# Mutating a minibinder against a DinB-like protein

The target is a DinB-like domain-containing protein from Bacillaceae.

Target sequence: MSELLFKSFELTRNYLIKNVEAFDEAILDVQPQGFNNTIHWHIGHVLTVAEQFMFGFPKKSTNLPANYMEQFATGTKPADWQGDVPSVQELTAQLKEQLKRIKEIPGESFNEKLKTPFLGQETFGELANFAVFHESNHLGQMHAMKRVIEAAKIK

Starting binder: LSEELYEIFLEIKSLRELLDELDEFVDRVKDEVDDEEKEVLLFEFAIIFDMMGPGEIADDEDEFMKRFKRILRKLGGDDDDFDFFFRN

Here is the predicted structure of the unmutated complex.
């Protein structure tokens, strides 16, 4: 179980990083019609929420800069950003470091039962699997946003 | 609790329906959950809202977010918990 989960995390995160590094810088801060956010926001959101799942749950995570929740949590949007917002390059470096930290989690930890289940997930391994699901959903959204932004430029 | 929220997440067809179901859910559980359960509920609700997608809420997001926050405040969490999971 833990080997499959580590492979899934690694595949998803490395594919996300590959795509982020390949995106034209000009599209990262564009908010396409029909979307509430930008690719830049989604990158920060994936980092921030994965940290909460893997290292904070059931409490609040403290390993990332405190202002990341103000900038990237659910319900935030780029139009409301105040102060210094981390660059996509900085966020990408943090995504790489976070994967290293995830890979250091002892495999037996994933069998531990959660005292408080999360959306039907009863073990830490199930919670980690949900984190992969969440990250994959946002990666798919970023791909869709890229296509919409590029189509709008042709008009 | 967690299983019921999972079923709500899977079956909900609109943001309005989500808010109605969460409002009823919170009214049933608010006096029965401990502090850790409240923290987890806030995170669960944040993820459910996150996964609904932007297309249904683009024009009315502020109004739906206001109602969502009012529902969550019935749980008795402090403003720091809201700020951690929800901006504004």
């Amino acid at each position: 179980m833990s080997e499959l989960l580590f492979k899934s995390f690694e595949l998803t995160r490395n594919y996300l990083i590959k795509n982020v590094e390949a995106f034209d810088e000009a599209i990262l801060d564009v908010q396409p019609q029909g979307f509430n956010n930008t690719i830049h926001w989604h990158i920060g959101h994936v980092l921030t929420v994965a940290e909460q799942f893997m290292f904070g749950f059931p409490k609040k995570s403290t390993n990332l800069p405190a202002n990341y929740m103000e900038q990237f949590a659910t319900g935030t949007k780029p139009a409301d950003w105040q102060g210094d917002v981390p660059s996509v390059q900085e966020l990408t470096a943090q995504l790489k470091e976070q994967l290293k930290r995830i890979k250091e989690i002892p495999g037996e930890s994933f069998n531990e039962k959660l005292k408080t289940p999360f959306l039907g997930q009863e073990t830490f391994g199930e919670l980690a699997n949900f984190a992969v699901f969440h990250e994959s959903n946002h990666l798919g959204q970023m791909h869709a946003m890229k296509r919409v932004i590029e189509a709008a430029k042709i008009k | 609790l967690s299983e019921e929220l999972y079923e709500i997440f899977l079956e909900i067809k609109s943001l309005r329906e989500l808010l109605d179901e969460l409002d009823e859910f919170v009214d049933r559980v608010k006096d029965e959950v401990d502090d850790e359960e409240k923290e987890v509920l806030l995170f669960e609700f944040a993820i459910i809202f996150d996964m609904m997608g932007p297309g249904e809420i683009a024009d009315d997001e502020d109004e739906f977010m206001k109602r969502f926050k009012r529902i969550l405040r019935k749980l008795g969490g402090d403003d720091d918990d809201f700020d951690f999971f929800f901006r504004n």

All structures and binding changes here are computed, not measured at the bench.

## Candidate 1

The starting binder receives Glu39Val, Glu44Ala, Ala46Pro and Ala58Phe. Its Glu44 lies against target Phe118 and Leu119 and hydrogen-bonds to the latter's backbone.

The candidate is predicted to bind less strongly than the starting design. Binder Ala44 keeps the packing but cannot make the bond, a loss that may outweigh new contacts from Pro46 and Phe58.

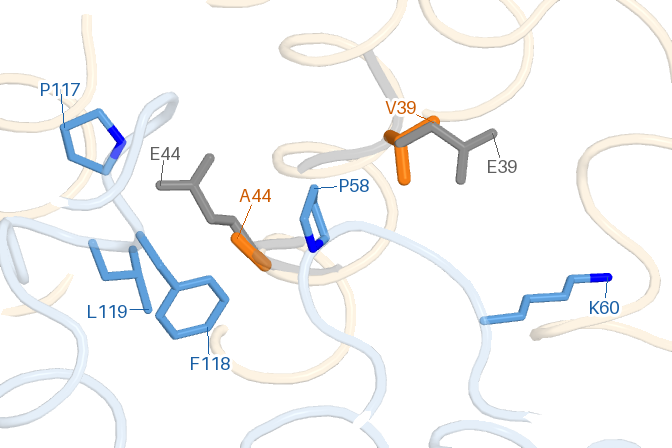
Glu44Ala and Glu39Val, with old side chains gray and new ones orange, near target Pro58, Phe118 and Leu119 in blue. Here and below, any dashes link polar atoms that lie close in one sampled model; the text goes by what most predictions agree on, which may be fewer bonds.

## Candidate 2

The mutations are Glu39Tyr, Pro54Ser, Asp81Glu and Phe85Glu. Binder Glu39, in helix 3, grazes target Pro58 and Lys60. In helix 5, Asp81 pairs with target Lys60 and Phe85 touches target Gln52.

Binding probably improves in the model, and all four mutations carry forward. Binder Tyr39 rests on target Pro58 and hydrogen-bonds to target Gln52 and the Gly56 backbone, while binder Glu85 takes over the salt bridge. Either could help, but neither is tested alone.

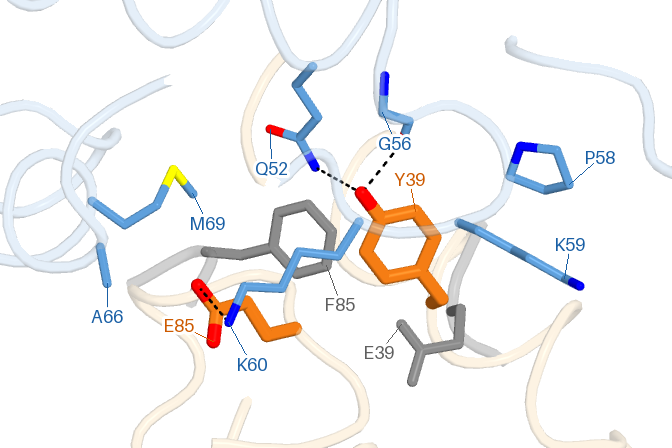
Glu39Tyr and Phe85Glu with target Gln52, Gly56, Pro58 and Lys60.

## Candidate 3

This candidate combines Phe9Val, Asp50His, Asp62Tyr and Phe82Tyr. Binder Asp50 hydrogen-bonds to target His45, His134 and His138. Binder Phe9 meets target Phe130 and Phe133, and binder Asp62 pairs with target Lys77.

Predicted affinity goes down sharply. All those interactions disappear, and binder His50 retains only packing against target Thr74. A compact carboxylate probably suits the histidine cluster better than another imidazole, though the other losses may contribute.

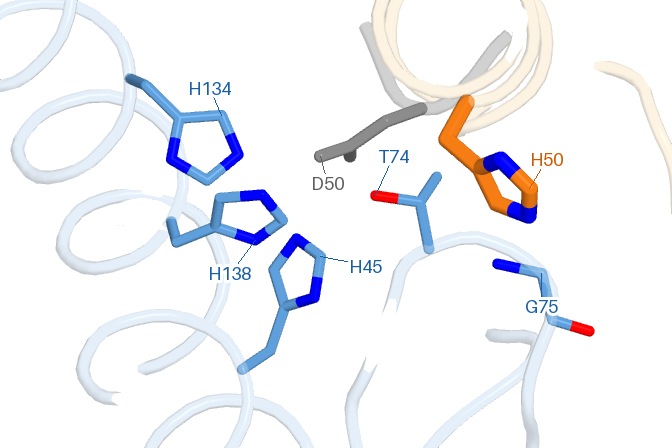
Asp50His with target His45, His134 and His138.

## Candidate 4

Next come Tyr39Asn, Phe43Met, Ala46Ile and Glu61Asp. Binder Phe43 sits among target Val49, Gln52, Phe53, Phe57 and Phe118.

In a word, the prediction is neutral, so candidate 2 remains the best design so far. Binder Met43 keeps all those neighbours except target Val49, and binder Asn39 bonds to the target's Pro58 backbone. Flexible, nonpolar methionine seems able to stand in for the ring.

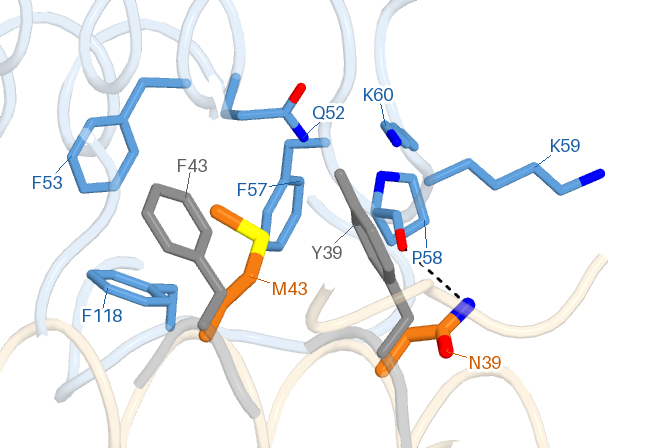
Phe43Met and Tyr39Asn with target Phe53, Phe57, Pro58 and Phe118.

## Candidate 5

Phe43Trp alters the residue in that same largely hydrophobic patch, alongside Glu44Gln, Glu61Leu and Phe82Leu.

The modelled candidate binds less strongly than the best design so far. Binder Gln44 and Leu61 preserve their predecessors' contacts, but Trp43 reaches only target Gln52 and Phe118. The indole may be too large to settle into the patch.

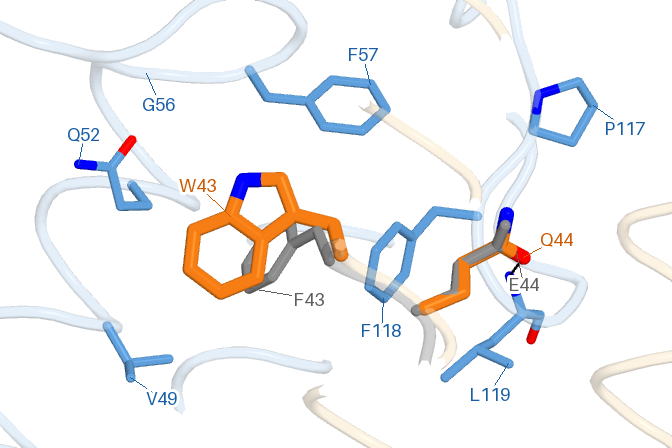
Phe43Trp and Glu44Gln with target Gln52, Phe57, Phe118 and Leu119.

## Candidate 6

The mutations are Tyr6Ile, Tyr39Ser, Phe49Ser and Ile57His. The three outgoing aromatics touch, respectively, target Leu119 and Gly120, the region around Pro58, and Thr74.

Computed binding probably deteriorates. Both serines only skim the target, and binder Ile6 keeps just target Leu119. The shorter side chains plausibly lack the reach of the rings.

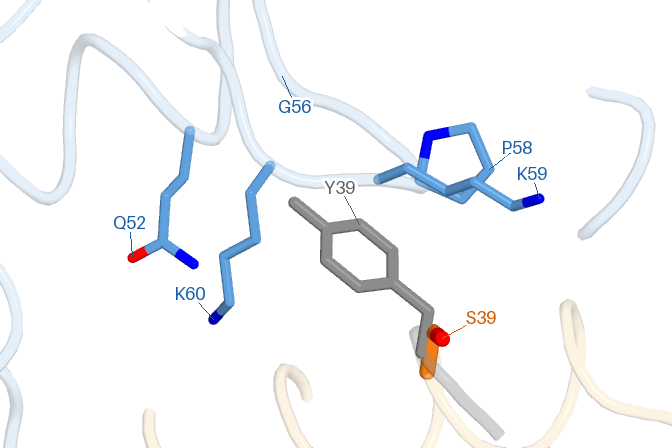
Tyr39Ser with target Gln52, Gly56 and Pro58.

## Candidate 7

Here the binder takes Glu36Ala, Val40Glu, Ala46Ser and Phe82Val. Its Glu36 touches target Pro58 and hydrogen-bonds to target Thr116, while its Val40 lies against target Phe57 and Thr116.

Expected affinity falls steeply. Binder Ala36 has no stable contact, and Glu40 takes over the hydrogen bond. Placing a charge against target Phe57 may cost more than that bond repays.

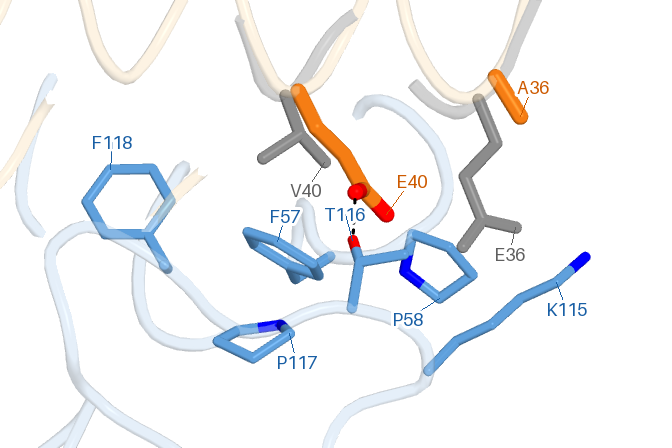
Val40Glu and Glu36Ala with target Phe57, Pro58 and Thr116.

## Candidate 8

Phe9Leu, Glu36Pro, Glu44Asp and Phe82Tyr come together. The two outgoing glutamates hydrogen-bond to a target loop, at Thr116 and Leu119.

In short, the prediction is much worse. No reliable bound arrangement emerges, so contacts cannot explain it. Proline may disturb helix 3, and aspartate may be too short to reach the target backbone.

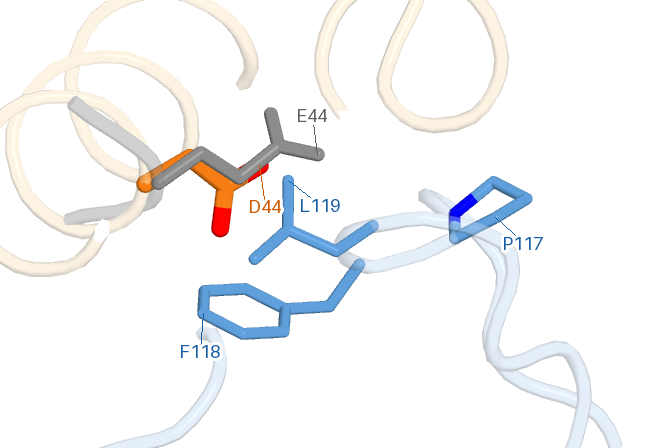
Glu44Asp, overlaid on the earlier design's pose, with target Pro117, Phe118 and Leu119.

## Candidate 9

The mutations are Glu44Leu, Ile47Ser, Met65Tyr and Phe82Met. Binder Ile47, a helical turn from Glu44, nestles among target Phe53, Phe118, Leu119 and Phe130.

This candidate is predicted to bind far less strongly than the best design so far. Its placement is too uncertain to read contacts from. Removing hydrophobic bulk and a neighbouring hydrogen bond together is a possible cause.

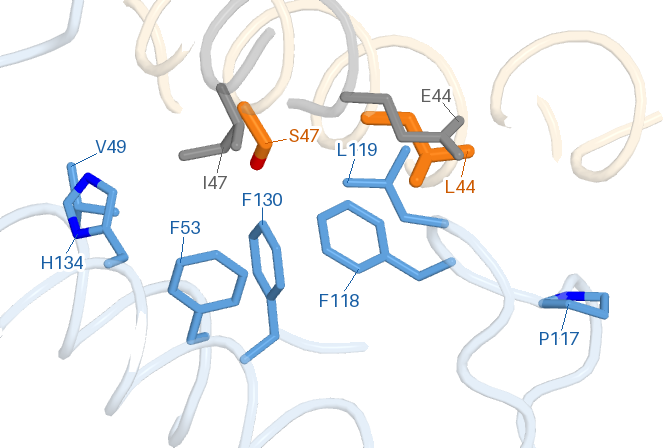
Ile47Ser and Glu44Leu with target Phe53, Phe118, Leu119 and Phe130.

## Candidate 10

Ile47Ser recurs in that hydrophobic cluster, now with Glu36Thr, Ile57Tyr and Glu85Tyr. Binder Glu85 forms the salt bridge to target Lys60.

Modelled binding probably weakens. Binder Ser47 hardly reaches the cluster, and the salt bridge is gone. The new tyrosines contact target Asn36 and Thr74, apparently without making up for the underfilled pocket.

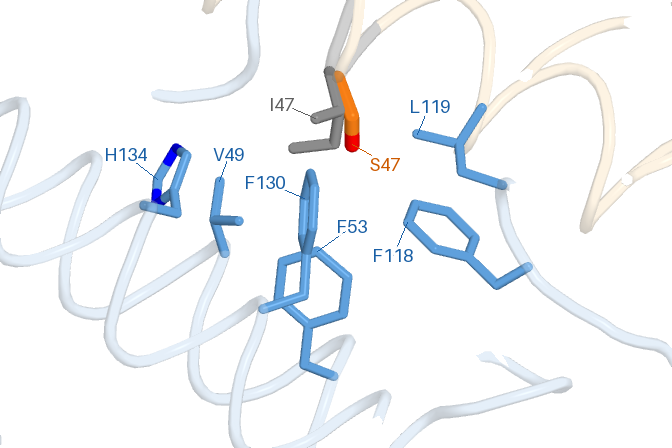
Ile47Ser with target Phe53, Phe118, Leu119 and Phe130.

## Candidate 11

Ile47Phe enlarges the side chain in the same pocket, accompanied by Phe9Tyr, Tyr39Gly and Glu61Asn. Binder Tyr39 supplies two hydrogen bonds, and Phe9 touches two target phenylalanines.

Computed affinity goes down. Binder Phe47 adds contacts with target Phe133 and His134, but binder Tyr9 and Gly39 make only glancing ones. Those losses, or crowding by the larger ring, could be responsible.

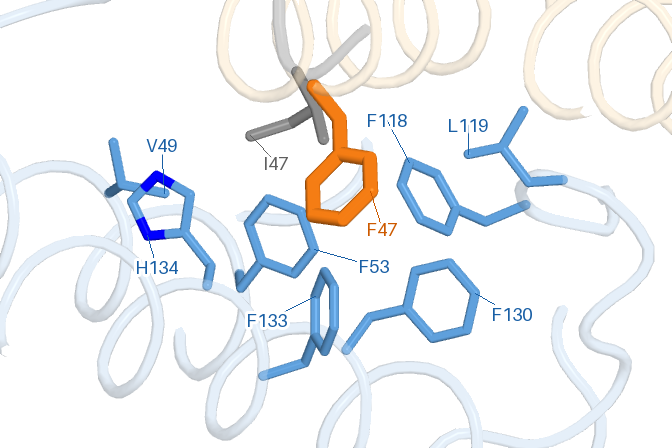
Ile47Phe with target Phe53, Phe118, Phe130, Phe133 and His134.

## Candidate 12

The binder receives Tyr39Asn, Val40Tyr, Ile48Met and Phe84Arg. Its Val40 touches target Phe57 and Thr116, its Ile48 target Leu119, and its Phe84 target Met69.

The one-word prediction is worse. Binder Tyr40 and Met48 keep the same partners, but Asn39 and Arg84 have none, and Glu36 loses its bond to target Thr116. Since candidate 4 tolerates Tyr39Asn, the bulky Tyr40 may be displacing its neighbours.

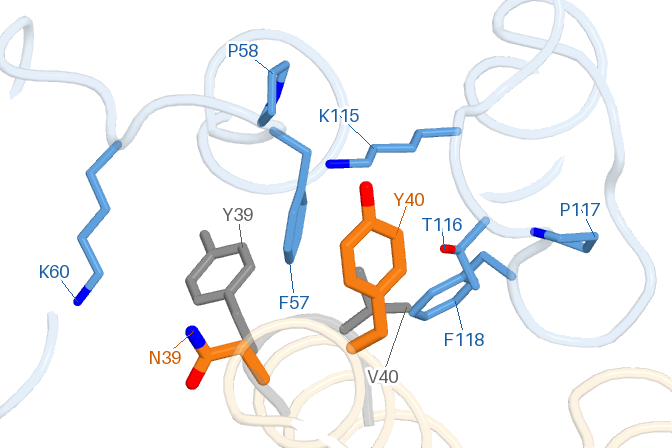
Val40Tyr and Tyr39Asn with target Phe57, Pro58 and Thr116.

## Candidate 13

This candidate carries Glu44Leu, Ala58Ser, Glu61Asn and Arg87Tyr. Binder Glu44 bonds to the target's Leu119 backbone, and binder Ala58 touches target Gly34.

It is expected to bind much less strongly than the best design so far. Binder Leu44 packs without the hydrogen bond, and Phe9 loses its aromatic partners. As in candidate 1, nonpolar contact alone seems insufficient at position 44.

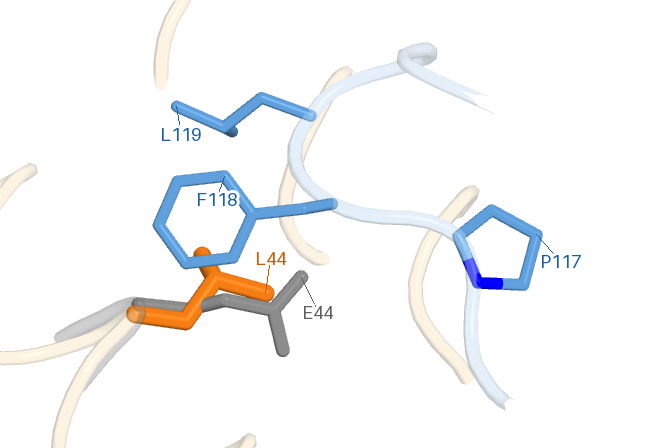
Glu44Leu with target Pro117, Phe118 and Leu119.

## Candidate 14

The mutations are Leu41Ala, Ala46Ser, Gly53Met and Phe84Arg. Binder Leu41 has no lasting target contact. The other three, in order, meet target Thr74, graze Asn36 and touch Met69.

Binding probably improves in the prediction, making this the best design so far. Binder Met53 lies against target Asn36 and hydrogen-bonds to it through the backbone. Binder Ser46 keeps alanine's contacts, Ala41 makes none, and Arg84 only brushes target Glu70. Gly53Met is thus a plausible contributor, though it is not isolated.

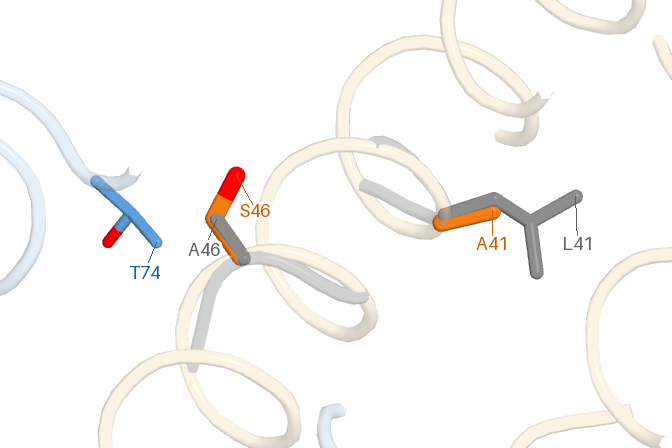
Ala46Ser and Leu41Ala with target Thr74.

## Candidate 15

Val40Ala, Phe49Leu, Asp50Ser and Lys69Ile are applied to candidate 14. Binder Asp50 engages the three target histidines, while binder Phe49 and Lys69 touch target Thr74 and Gly75, respectively.

Predicted affinity drops a long way. There is no dependable complex to inspect, but losing the carboxylate is a suspect shared with candidate 3.

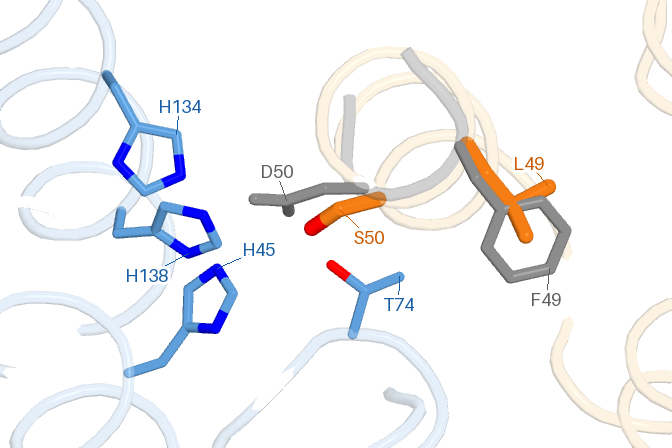
Asp50Ser and Phe49Leu with target His45, Thr74, His134 and His138.

## What this target wants

The best design overall is candidate 14, which adds Leu41Ala, Ala46Ser, Gly53Met and Phe84Arg to the earlier Glu39Tyr, Pro54Ser, Asp81Glu and Phe85Glu.

Final binder: LSEELYEIFLEIKSLRELLDELDEFVDRVKDEVDDEEKYVALFEFSIIFDMMMSGEIADDEDEFMKRFKRILRKLGGDDDEFDREFRN

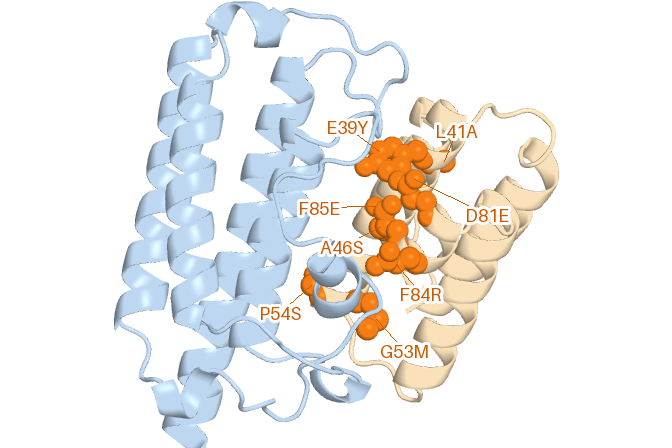
The final complex, with the target pale blue, the binder pale orange and side chains that differ from the start as orange spheres.

Because mutations come in groups, single-position preferences are inferences. The predictions favor a hydrophobic core on binder helix 3, with phenylalanine or methionine at 43 and isoleucine at 47 facing target Phe53 and Phe118. Binder Val40 flanks this core, and Phe9 extends it from helix 1.

They also favor specific polar anchors: binder Asp50 for the target histidines, binder Glu44 for the target's Leu119 backbone, and binder Glu36 for target Thr116. At the edges, binder Tyr39 and Met53 accompany the predicted gains, and a helix 5 acid, Glu81 in the final design, pairs with target Lys60.

The predictions disfavor replacing Asp50, or putting a shorter or nonpolar side chain at binder position 44. They likewise argue against tryptophan at 43, serine at 47, and charge or bulk at 40.